Researcher: The target is the UPF0102 protein A3D03_05255 from the Microgenomates group, or possibly one domain of it: MKSKNNLLLGRLGEKEAEKYLSSKNYKIIARNFRTRNGEIDIVAQESNILVFVEVKTRRNNKFGLPEEAITPWKIRALIRAAQYFLLTKNKLSSSYRIDVVSIKLDENDKPEQIKLYKNITL

The starting binder is a nanobody: EVQLVESGGGLVQPGGSLTLSCAASGSTANIFYMAWYRQAPGKKRELVAGIFRSGLATYADSVKGRFTISRDNAKNSVYLQMNSLRAEDTAVYYCAVEPLTPRDSPHWGQGTLVTVSS

Modelled complex:
């Protein structure tokens, strides 16, 4: 179980990621889609491609980059969750990709740095 | 099947530099994560650095600021630039690739020895 502080930080980061992705012409389709294989933070669409987004957030008073917590295991779990989403929507043959949004917040919980890594499984 | 060929190991003095290279061949379409691990005598194999196809890189705390991982997707190759080498960096360095398919094991190279000694 996540601490209350970590849960609030994660929700802040997801909110900032949605704003950022929308500014990059992503259309937000779903949030926090839960499966047996894990949760998809954001489901979006860019052009005609479904994009499953993992959001990583860290405050600037922590060492290391937010994306340093991303492991191959997490990405494999996300792929399984994405495939389940596609199955439930009868879209298994559709093009999709995995993106990562890395958000570093300042001392006032405002975005200091946002990085987008597109199509990390390619 | 994927085949990995490491090169660049050798003997170097403390404070020196080496570049390790690893080229993947064979069934390379499914490679999304390439990494360097190392194993010192009497110790467990440990992750040194990894890099996703997107260029997203991660590092062990012990090498941050000294080592840089990079990859050339066109050549299916990964590189480890090692600077400011210390005696504790002495190990056999292994290239590894992680396939996209969740059930597959990592593929390992045969390793290249790095010795840091006066």
């Amino acid at each position: 179980m996540k601490s209350k502080n970590n849960l609030l930080l994660g929700r802040l980061g997801e909110k900032e990621a949605e704003k950022y992705l929308s500014s990059k012409n992503y259309k937000i389709i779903a949030r926090n889609f839960r499966t047996r294989n894990g949760e998809i933070d954001i489901v979006a669409q860019e052009s005609n491609i479904l994009v499953f987004v993992e959001v990583k957030t860290r405050r600037n008073n922590k060492f290391g980059l937010p994306e340093e917590a991303i492991t191959p295991w997490k990405i494999r779990a996300l792929i399984r969750a994405a495939q389940y989403f596609l199955l439930t929507k009868n879209k298994l043959s559709s093009s999709y990709r995995i993106d990562v949004v890395s958000i570093k917040l300042d001392e006032n919980d405002k975005p200091e740095q946002i990085k987008l890594y597109k199509n990390i499984t390619l | 099947e994927v085949q990995l060929v490491e090169s660049g190991g050798g003997l170097v003095q403390p404070g020196g530099s080496l570049t390790l290279s690893c080229a993947a061949s064979g069934s390379t379409a499914n490679i999304f994560y390439m990494a360097w691990y190392r194993q010192a005598p009497g110790k467990k194999r440990e992750l040194v650095a990894g890099i996703f196809r997107s260029g997203l890189a991660t590092y062990a705390d012990s090498v941050k600021g000294r080592f840089t991982i990079s990859r050339d997707n066109a050549k299916n190759s990964v590189y480890l630039q090692m600077n400011s080498l210390r005696a504790e960096d002495t190990a056999v360095y292994y290239c590894a690739v992680e396939p996209l398919t969740p059930r597959d094991s990592p593929h390992w190279g045969q390793g290249t020895l790095v010795t840091v000694s006066s």

Where do they meet?

Modeller: Numbering runs sequentially along each chain, with no antibody scheme. All three CDR loops reach a site formed by the target's helical residues P72, I75, R76 and I79, the loop before them, and the stretch from Y117 to L122. Every structure here is computed, and every outcome comes from comparing predicted interfaces, with nothing measured.

Researcher: Take F to I at position 52, S to Y at position 54 and T to W at position 101. Binder F52 lies against target I70, P72 and I75, S54 against target I120, and T101 grazes target R76. What happens?

Modeller: The variant ranks about level, so the parent sequence, meaning the best so far, stays. In a shifted pose, I52 only brushes target I70. Y54 meets target I120 and L122, hydrogen bonding to the latter's backbone, and W101 covers target R76 and I79. Gains and losses may cancel.

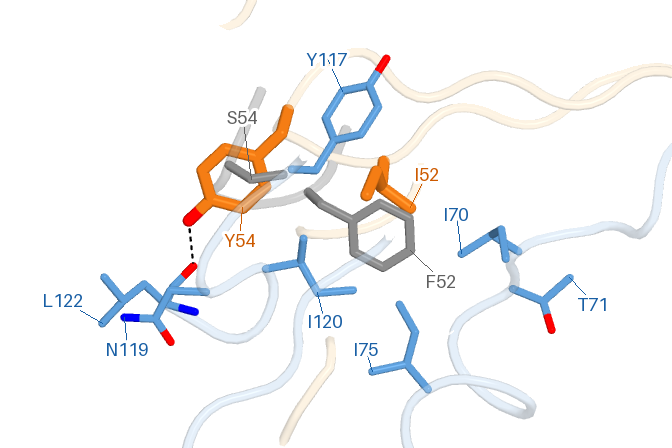
F to I at position 52 and S to Y at position 54 near target I70, I120 and L122, with old side chains gray, new ones orange and target residues blue. In every panel, a dashed line is a polar contact in that particular model; a bond that most other predictions lack is treated as absent in the text.

Researcher: What about Y to L at position 33, where the CDR1 tyrosine rests on target P72?

Modeller: It underperforms in silico and is dropped. No reliable pose emerges. Aromatic rings stack well on proline, and branched leucine probably cannot replace that flat face.

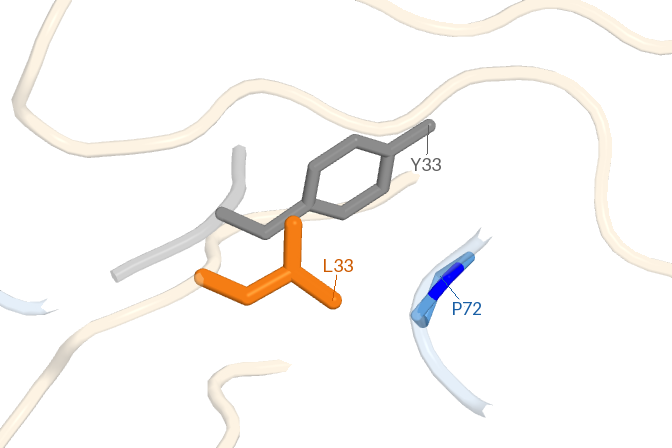
Y to L at position 33 beside target P72.

Researcher: In CDR2, L56 touches target E67 and Y117. How does L to P at position 56 fare?

Modeller: About the same, and the parent sequence stands. Proline keeps both contacts, while binder F52 adds target I120. A compact nonpolar ring seems an adequate stand-in for leucine.

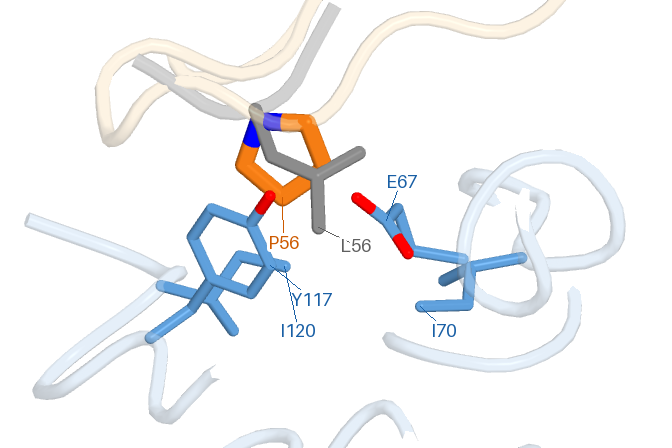
L to P at position 56 near target E67, I70, Y117 and I120.

Researcher: And L to E at position 56, beside those same target residues, E67 and Y117?

Modeller: That variant is predicted to bind more weakly, so leucine stays. Its placement is uncertain, but a carboxylate could be repelled by target E67 and would offer target Y117 less nonpolar surface.

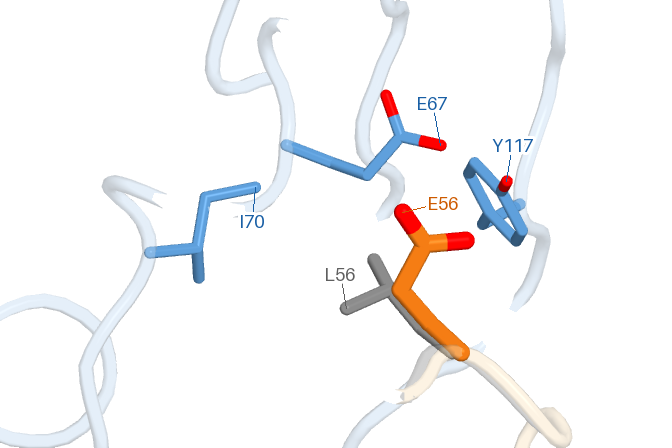
L to E at position 56, overlaid on the parent pose, near target E67, I70 and Y117.

Researcher: L100 in CDR3 sits against target I79 and T121. What does L to Y at position 100 do?

Modeller: The ranking hardly moves, and the substitution is not kept. Tyrosine reaches the same residues, suggesting room for a ring but little to gain from one.

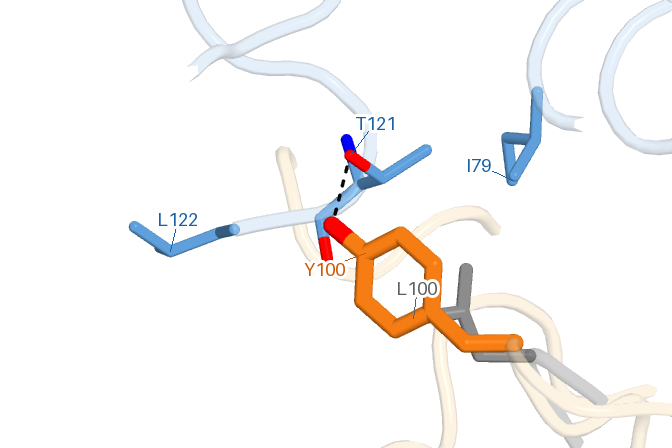
L to Y at position 100 near target I79, T121 and L122.

Researcher: What of Y to F at position 33, which removes the hydroxyl from the ring on target P72?

Modeller: It roughly ties with the parent sequence, which is retained. F33 still rests on target P72. Binder T58 gains a hydrogen bond to the target E68 backbone, and binder E98 leaves target P72. Given the leucine result, the ring appears to matter more than the hydroxyl.

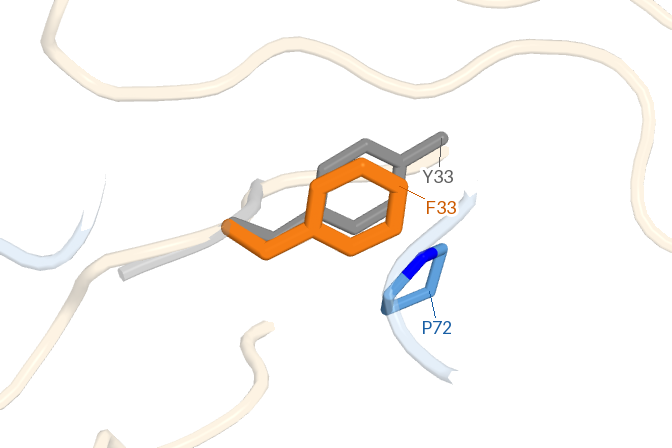
Y to F at position 33 beside target P72.

Researcher: Consider F to Y at position 32, R to A at position 53 and S to T at position 54. F32 contacts target P72, I75 and T121, R53 target L122, and S54 target I120.

Modeller: Together they make no clear difference and are set aside. Y32 keeps target I75 and T121 but loses P72, while A53 and T54 keep their predecessors' partners. Binder F52 gains target I120, and binder P99 loses its backbone hydrogen bond to target R76. The long arginine may be dispensable, at least in this combination.

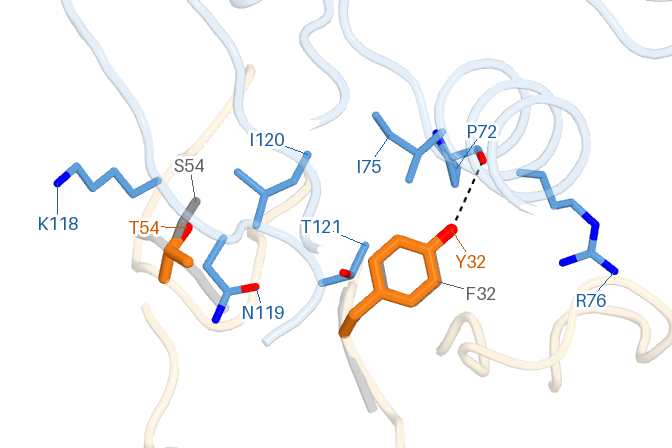
F to Y at position 32 and S to T at position 54 near target P72, I75, I120 and T121.

Researcher: How about F to E at position 32, replacing the ring among target P72, I75 and T121?

Modeller: It ranks lower and is discarded. There is no dependable pose to inspect, though burying a charge against this largely nonpolar patch is likely to be costly.

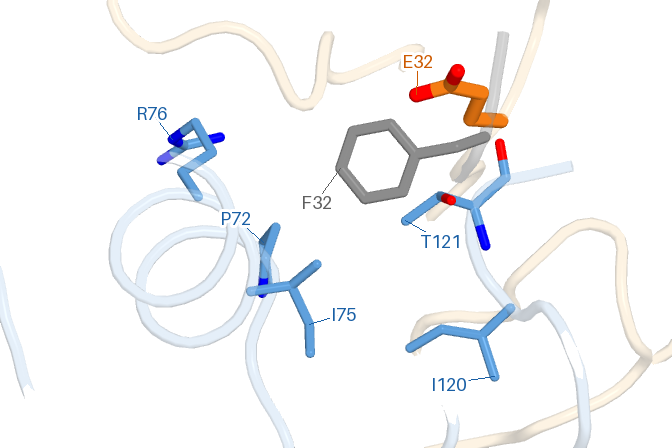
F to E at position 32 near target P72, I75 and T121.

Researcher: Another variant combines R to Y at position 53, L to N at position 56 and E to Q at position 98. R53 touches target L122, and L56 target E67 and Y117. E98 meets target P72 and forms a salt bridge with target R76.

Modeller: It is inferior by the score, leaving the parent sequence in place. The binder cannot be positioned with confidence. Losing the salt bridge or the leucine could each hurt, but this variant cannot apportion blame.

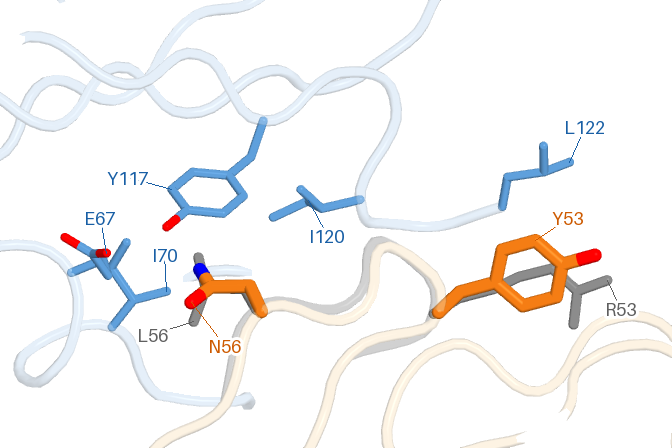
R to Y at position 53 and L to N at position 56, overlaid on the parent pose, near target E67, Y117 and L122.

Researcher: Then what does L to N at position 56 do alone, next to target E67 and Y117?

Modeller: It also underperforms in silico and is not kept. Again the pose is unresolved. This substitution could suffice to explain the previous decline, though that does not clear the other two. Since asparagine is neutral, the position seems to dislike polarity as well as charge.

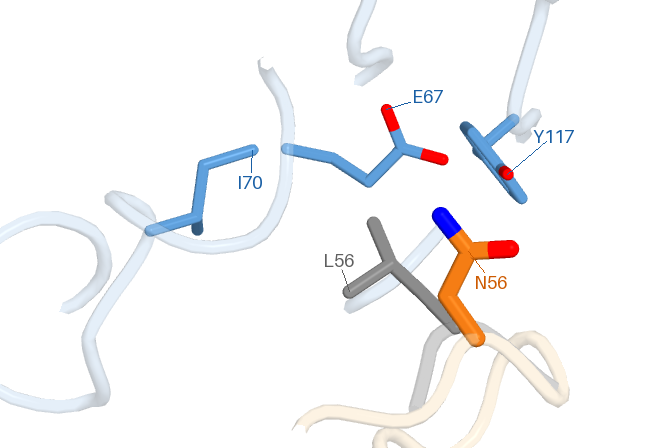
L to N at position 56, overlaid on the parent pose, near target E67, I70 and Y117.

Researcher: D104 in CDR3 has no consistent contact with the target. What follows from D to P at position 104?

Modeller: The variant ranks higher and becomes the parent sequence. P104 only grazes target R76, but the backbone of binder T101 now hydrogen bonds to that arginine, and binder L56 and T58 reach target I70. Proline restricts backbone motion, so it may hold CDR3 in a shape that suits the site.

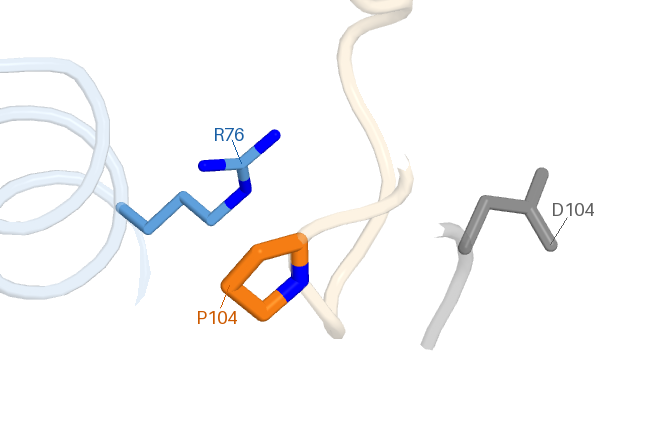
D to P at position 104 near target R76, with the earlier binder overlaid on the new pose.

Researcher: With P104 in place, what about F to M at position 32, where the ring touches target P72, I75 and T121?

Modeller: Predicted binding is weaker, so phenylalanine remains. M32 lies against target T121 and L122, away from P72 and I75, and binder F52 loses target T71. The flexible chain apparently gives up the helix without enough compensation.

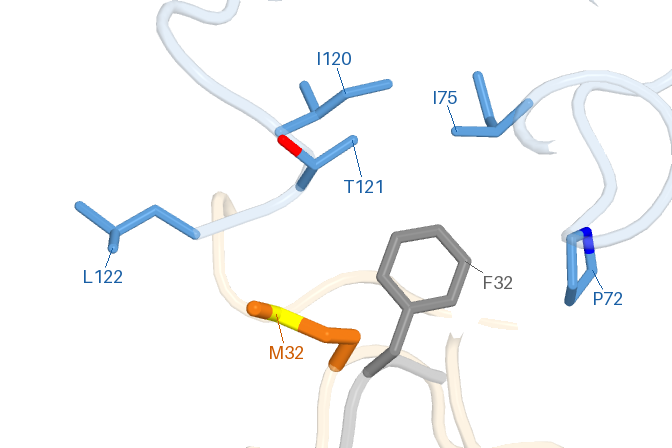
F to M at position 32 near target P72, I75, T121 and L122.

Researcher: And F to D at position 32, facing the same target P72, I75 and T121?

Modeller: It ranks far lower and is rejected. No trustworthy pose results. As with glutamate, charge is the likely problem, and the shorter aspartate may be less able to reach water.

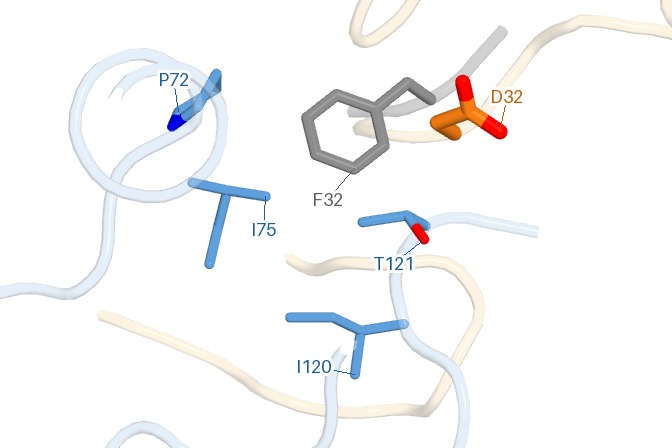
F to D at position 32 near target P72, I75, I120 and T121.

Researcher: Binder S54 touches target I120. How does S to V at position 54 compare?

Modeller: It outperforms the parent sequence in silico and is carried forward with P104. V54 spans target Y117, I120 and L122, a hydrophobic cluster that a small branched side chain plausibly fills well. Threonine is similar in shape but more polar, and tyrosine is much larger, though both came with other substitutions that cloud the comparison.

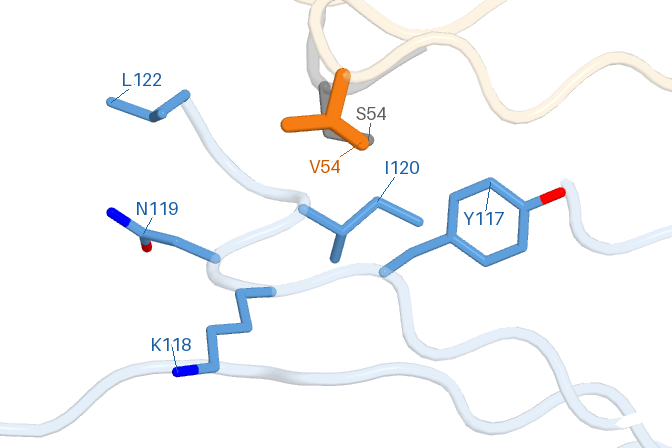
S to V at position 54 near target Y117, I120 and L122.

Researcher: Now take F to A at position 32, Y to W at position 33 and A to E at position 57. F32 contacts target P72, I75 and T121, Y33 target P72, and A57 has no stable partner.

Modeller: This variant is superior by the score, and all three substitutions join the parent sequence. A32 merely brushes target I120, T121 and L122, W33 covers target T71 and P72, and E57 makes no lasting contact. Binder T58 gains a hydrogen bond to the target I70 backbone. Binder E98 and L100 move onto target P72 as binder F52 leaves it, and L100 gives up target I79. A smaller residue may let the larger neighboring ring settle, but no single substitution can be credited.

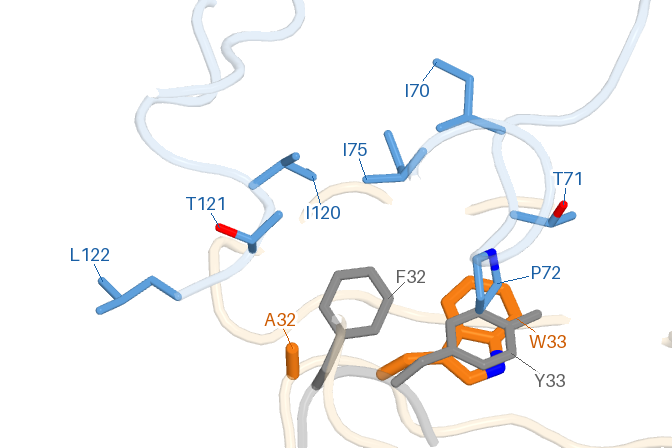
F to A at position 32 and Y to W at position 33 near target T71, P72, I75 and T121.

Researcher: What about A to F at position 32, T to D at position 101 and P to D at position 104? A32 skims target I120, T121 and L122. The T101 backbone hydrogen bonds to target R76, and P104 now rests against that arginine.

Modeller: The combination ranks lower, so the parent sequence holds. F32 meets target P72 and T121, D101 scarcely reaches target R76, and D104 has no persistent contact. Binder L100 and P102 engage that arginine instead. Losing the proline may reshape CDR3, although the effects are not separated. Adding acids near an arginine does not guarantee a salt bridge.

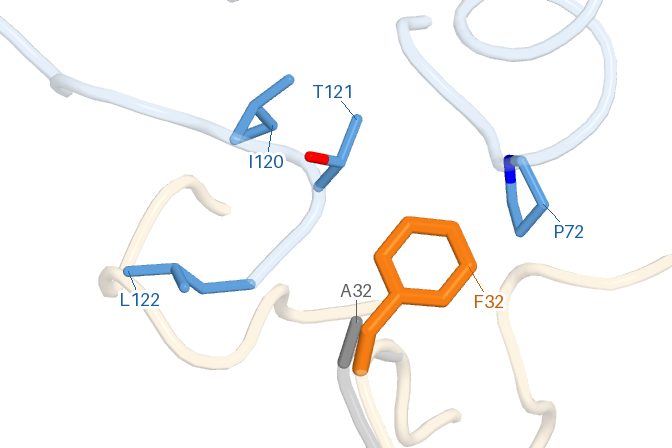
A to F at position 32 near target P72, I120, T121 and L122.

Researcher: Which design is best overall?

Modeller: The one carrying A32, W33, V54, E57 and P104. It ranks far above the start, with a confidently predicted interface: EVQLVESGGGLVQPGGSLTLSCAASGSTANIAWMAWYRQAPGKKRELVAGIFRVGLETYADSVKGRFTISRDNAKNSVYLQMNSLRAEDTAVYYCAVEPLTPRPSPHWGQGTLVTVSS

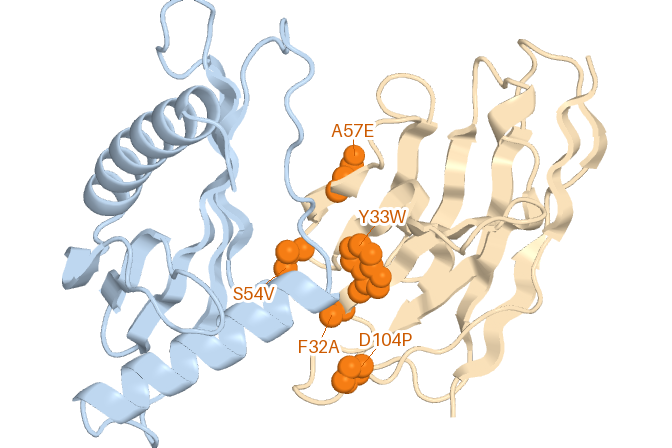
The whole final complex, with the target pale blue, the binder pale orange and side chains that differ from the start as orange spheres.

Researcher: So what does this target want from a binder?

Modeller: In CDR1, the predictions favor an aromatic ring at position 33 over target P72, with tryptophan alongside A32 in the best combination. In CDR2, they favor nonpolar side chains: F52 against target I70, T71, I75 and I120, V54 among target Y117, I120 and L122, and L56 against target I70, V100, Y117 and I120. Binder T58 adds a hydrogen bond to the target I70 backbone.

In CDR3, they favor surrounding target R76 with a salt bridge from E98, backbone hydrogen bonds from P99 and T101, and proline at position 104. Binder position 100 accepts leucine or tyrosine, at least in the starting design. The predictions argue against acidic residues or methionine at position 32, leucine at position 33, and polar or acidic side chains at position 56.